# Substitutions in a minibinder against serine/threonine protein phosphatase 1

The target was serine/threonine protein phosphatase 1 from Sphingomonadaceae.

Target sequence: MAFVLPWRSRKGPPSTTAGERIYAIGDVHGRYDLLRVLLDRIAAHSASLPPAQSQHIIQLGDMVDRGPDSARVVEHLHDLQQRAPDLIVLQGNHEEMMLRAYDAQLQVLRPWLGVGGRETLASFGMPPLGRDADDFDYVMQMRRDVPAAWVEWIRQLPCTAQSGDYFFCHAGIRPGVPLKRQNRQDLLWIREDFLSDTRDHGAVIVHGHSISPEVEMLENRIGIDTGAYDSDILTALYLEGTDRLVIATTSEDAA

Starting binder sequence: MEEIYEKLDTFVGKPLSDESKEFIKKTYEKYNQEDEDERARFYAKVLIYLRKKGLTNEQIQIFLDSLSNREMKIVQKILKEN

All structures and binding effects here were computed and would need experimental confirmation.

## T10S

The T10S mutant was predicted to keep about the affinity of the starting design, the first template. In binder helix 1, threonine had rested against target R110, whereas serine hydrogen-bonded to that residue's backbone. Binder Q61 also gained a hydrogen bond to target Q185. The new bonds brought no clear benefit, and the template stayed unchanged.

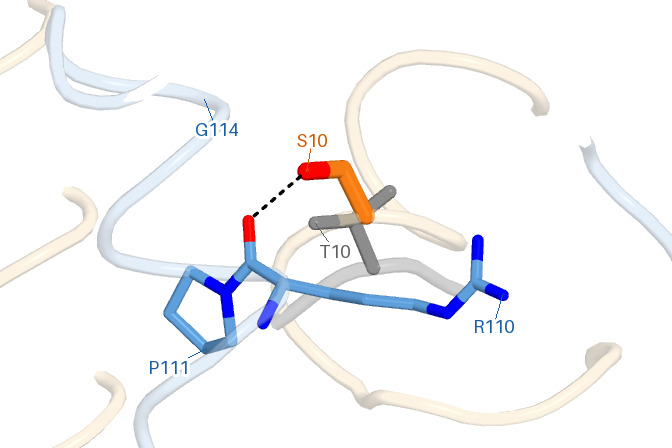
T10S beside target R110, P111 and G114, with the old side chain gray, the new one orange and target residues blue. Dashes in these pictures mark polar contacts in a single prediction; some don't hold up in repeat predictions, and the text doesn't count them.

## D65Y

Taken on its own, D65Y appeared to disfavor binding in the model. In binder helix 4, D65 had formed a salt bridge with target R191, hydrogen bonds to N93 and H94, a backbone hydrogen bond to R66 and a contact with V115. The mutant could not be placed reliably, but a bulky, neutral ring plausibly suited this polar site poorly.

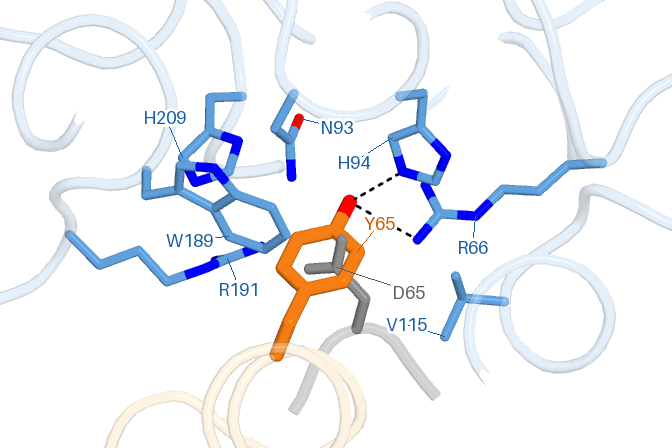
D65Y among target R66, N93, H94 and R191.

## Q61L

With Q61L, predicted binding improved over the template. Both glutamine and leucine at this helix 4 position lay against target W189, so the difference was probably chemical: a nonpolar side chain is a better partner for a large aromatic ring. This mutant became the template.

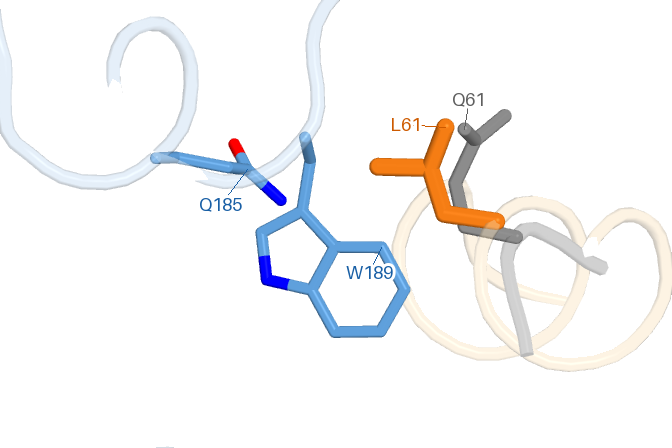
Q61L beside target Q185 and W189.

## D65I

The D65I mutant was predicted to lose a great deal of affinity. In the new template, binder D65 formed salt bridges with target R66 and R191 and a hydrogen bond to H94. Isoleucine's hydrocarbon side chain could supply neither kind of bond, a likely cause, although the mutant's binding mode was uncertain.

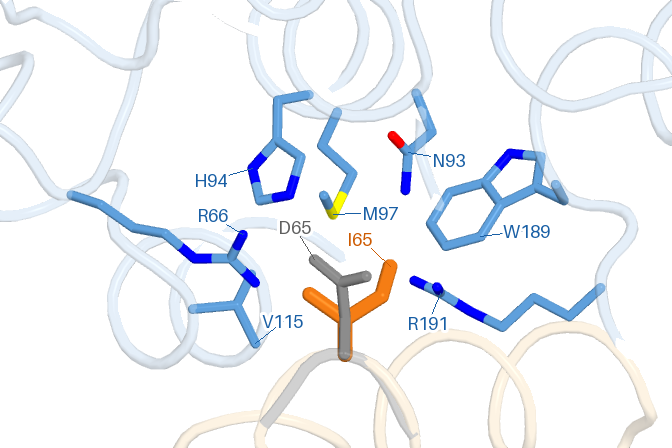
D65I, laid onto the earlier design's pose, among target R66, N93, H94 and R191.

## E58D and M72F

Taken together, E58D and M72F appeared to favor binding strongly in the model, and both entered the template. In binder helix 4, the shorter D58 kept the salt bridge to target R100. In helix 5, methionine had touched target R191, while phenylalanine reached both R191 and E192, perhaps offering them a broader, more rigid surface.

Elsewhere, the backbones of binder L64 and L67 gained hydrogen bonds to target R191. Binder D65 gained a hydrogen bond to target N93 but lost its salt bridge to R191, and binder I62 lost contact with target W189. This mutant alone could not show which substitution mattered.

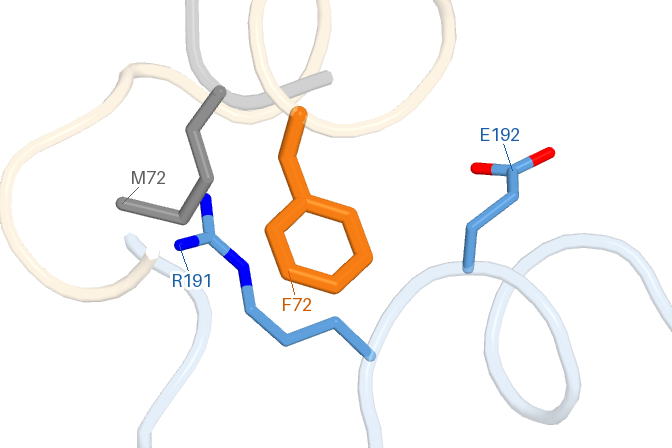
M72F beside target R191 and E192.

## L61E

With L61E, predicted binding deteriorated versus the template. Glutamate still touched target W189 and added a hydrogen bond to Q185. That bond apparently did not repay the cost of putting a charge where leucine had offered a hydrophobic surface, and L61 stayed.

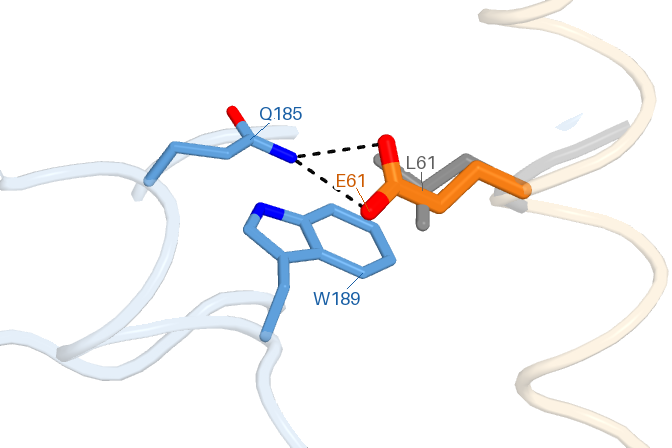
L61E beside target Q185 and W189.

## L67Q

The L67Q mutant was expected to keep roughly the template's affinity. This binder loop residue hydrogen-bonded to target R191 through its own backbone both before and after, which probably explained why the side chain mattered little. Leucine was retained.

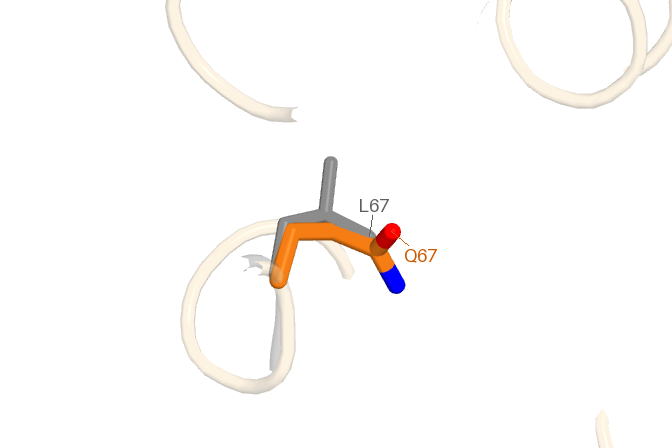
L67Q, with no target residue close enough to be drawn.

## K73N

By itself, K73N appeared to disfavor binding strongly in the model. In binder helix 5, lysine had lain against target E192. Asparagine kept that contact and added a hydrogen bond, but binder S68 lost its backbone hydrogen bond to target R191. That loss, or the removal of a positive charge beside an acidic residue, may have outweighed the new bond.

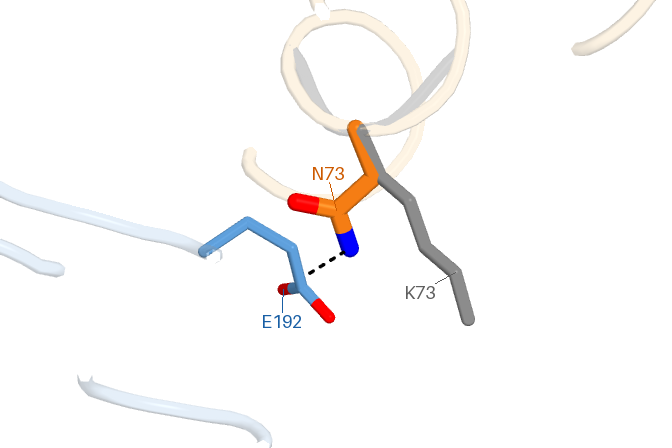
K73N beside target E192.

## D65S

With D65S, computed binding fell far below the template's. Aspartate had formed a salt bridge with target R66 and hydrogen bonds to N93 and H94. Serine only grazed target R66, N93, V115, W189 and R191. Though polar, it was presumably too short and lacked the charge to sustain the network.

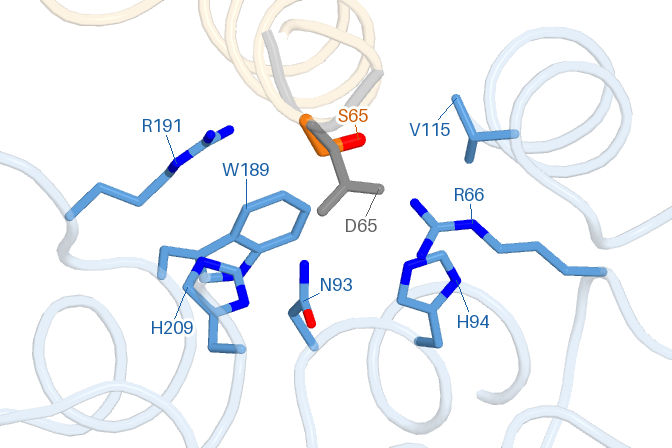
D65S among target R66, N93, H94 and R191.

## T10S on the updated template

Made again on the updated template, the T10S mutant was predicted to have about the same affinity. Binder T10 now only brushed target R110, P111 and G114, and serine again hydrogen-bonded to the R110 backbone. The bond seemed to add little in either background, so threonine stayed.

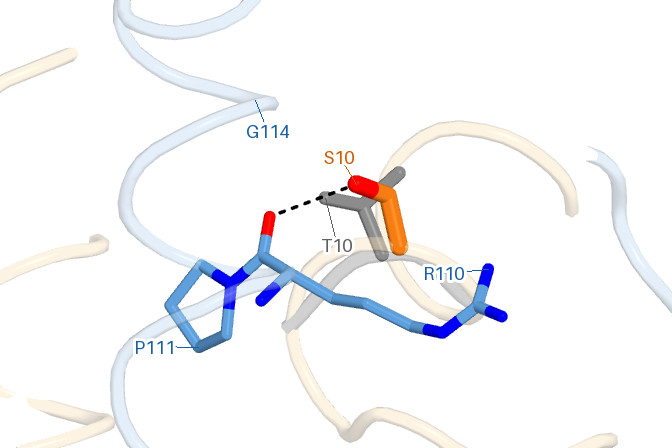
T10S beside target R110, P111 and G114.

## D58E

Taken alone, the reversion D58E appeared binding-neutral in the model. Either acidic side chain formed the salt bridge with target R100, and the template kept D58. Because this mutant still carried F72, it also separated the earlier pair of substitutions, pointing to M72F as the source of that large predicted gain.

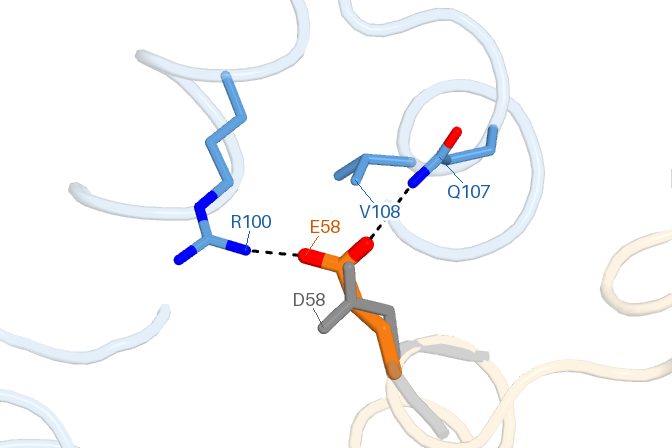
D58E beside target R100, Q107 and V108.

## D65S and N69D

With D65S and N69D together, predicted binding deteriorated sharply. In binder helix 5, N69 had hydrogen-bonded to target R191 and the backbone of I211, while binder D65 engaged target R66, N93 and H94. No dependable arrangement of the mutant complex emerged. Since D65S alone had been very damaging, the effect of N69D remained unknown.

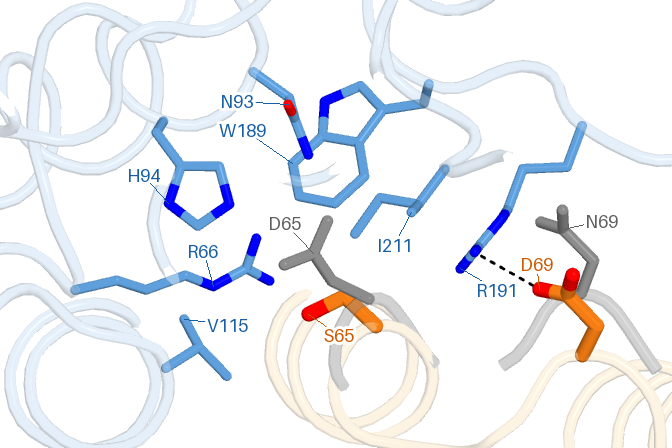
D65S and N69D among target R66, N93, H94, R191 and I211.

## D65N

The D65N mutant was predicted to lose much of the template's affinity. Asparagine hydrogen-bonded to target H94 and R191 and touched W189, but lacked the R66 salt bridge and the N93 hydrogen bond. Binder L64, L67 and S68 also lost their backbone bonds to target R191. Because asparagine is nearly aspartate's size but neutral, this suggested that the negative charge itself mattered.

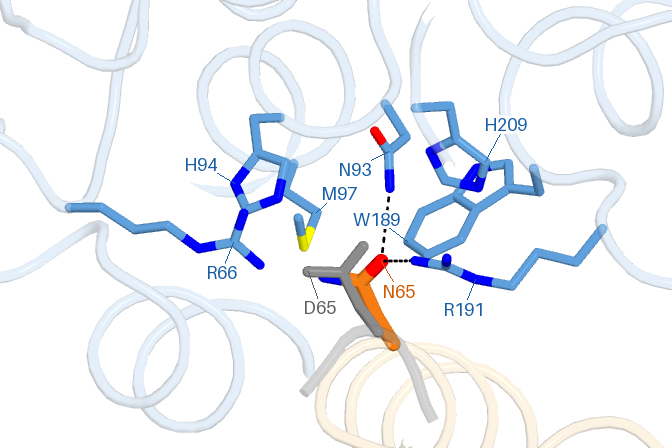
D65N among target R66, N93, H94, W189 and R191.

## D65P and K73Y

In combination, D65P and K73Y appeared to disfavor binding heavily in the model. They removed the carboxylate that engaged target R66, N93 and H94 and the lysine beside target E192. Proline may also have distorted binder helix 4. The binder could not be positioned with confidence, and the two effects could not be separated.

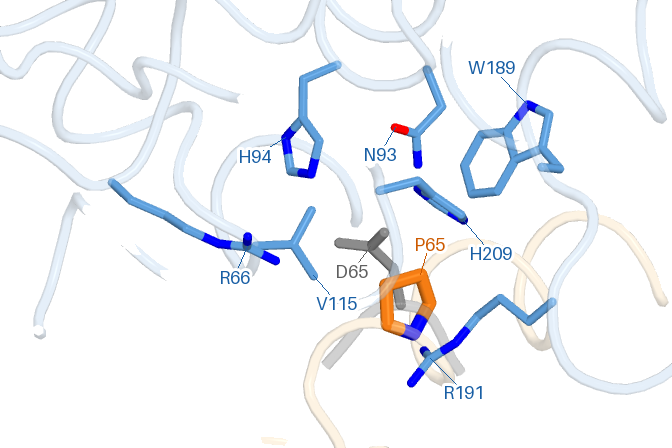
D65P, laid onto the earlier design's pose, among target R66, N93, H94 and R191.

## I62W and D65Q

With I62W and D65Q, computed binding dropped steeply versus the template. In binder helix 4, I62 had nestled against target M97, P111 and V115. Tryptophan may have crowded that patch, while glutamine removed the charge facing target R66. With no trustworthy structure and neither substitution tested alone, both explanations remained tentative.

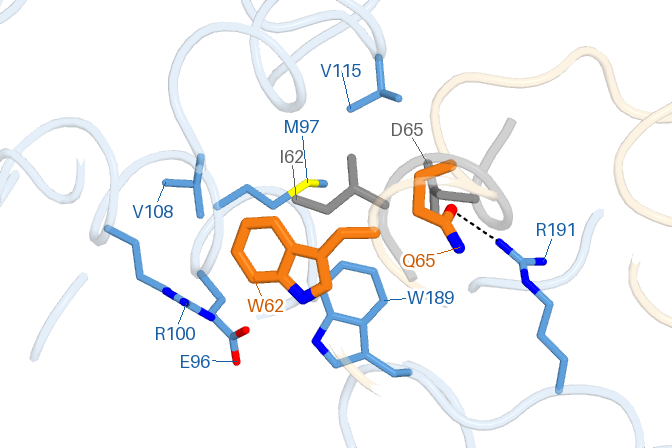
I62W and D65Q among target M97, R100, V115, W189 and R191.

## F11I

The F11I mutant was expected to roughly match the template's affinity. In binder helix 1, phenylalanine had touched target P111 and V115, whereas the smaller isoleucine reached only P111. The lost contact seemed dispensable, but with no clear gain, F11 stayed.

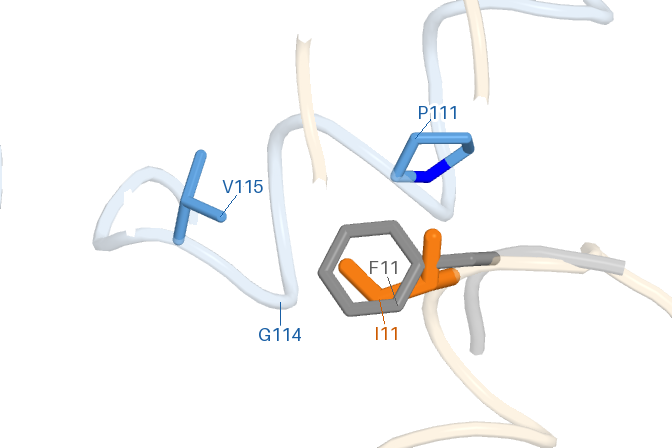
F11I beside target P111, G114 and V115.

## The final design and what the target wants

The best design carried E58D, Q61L and M72F. It was predicted to bind far better than the starting design, with a confidently modelled interface.

Final binder sequence: MEEIYEKLDTFVGKPLSDESKEFIKKTYEKYNQEDEDERARFYAKVLIYLRKKGLTNDQILIFLDSLSNREFKIVQKILKEN

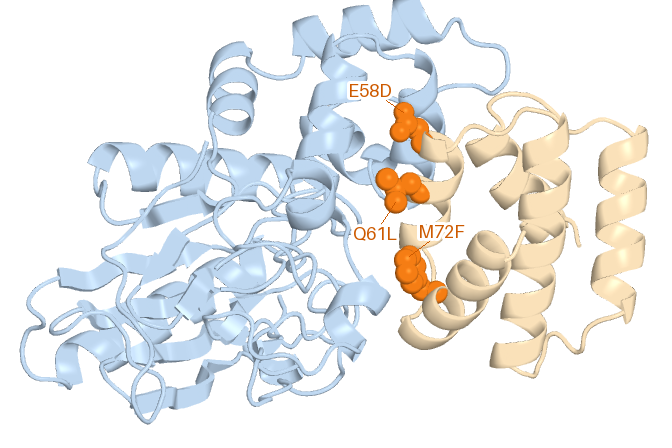
The final complex, with the target pale blue, the binder pale orange and side chains that differ from the start as orange spheres.

Above all, the predictions favored aspartate at binder position 65, facing target R66, N93 and H94. Every mutant that replaced it fared worse, even with the similarly shaped asparagine. On either side they favored nonpolar packing: leucine at binder position 61 against target W189, and phenylalanine at 72 against target R191 and E192. Lysine was strongly preferred to asparagine at binder position 73, beside target E192.

Either acidic residue served at binder position 58 opposite target R100, and binder positions 10, 11 and 67 tolerated the substitutions tried. The final model also held target R191 with backbone hydrogen bonds from binder L64, L67 and S68. Binder I62 on its hydrophobic patch, N69 with its hydrogen bonds and K80 paired with target D193 completed the interface, though none was tested alone.

The predictions argued against removing the charge at binder position 65 or 73, or adding a negative one at 61. In these models, an extra hydrogen bond was no substitute for a well-placed charge or hydrophobic contact.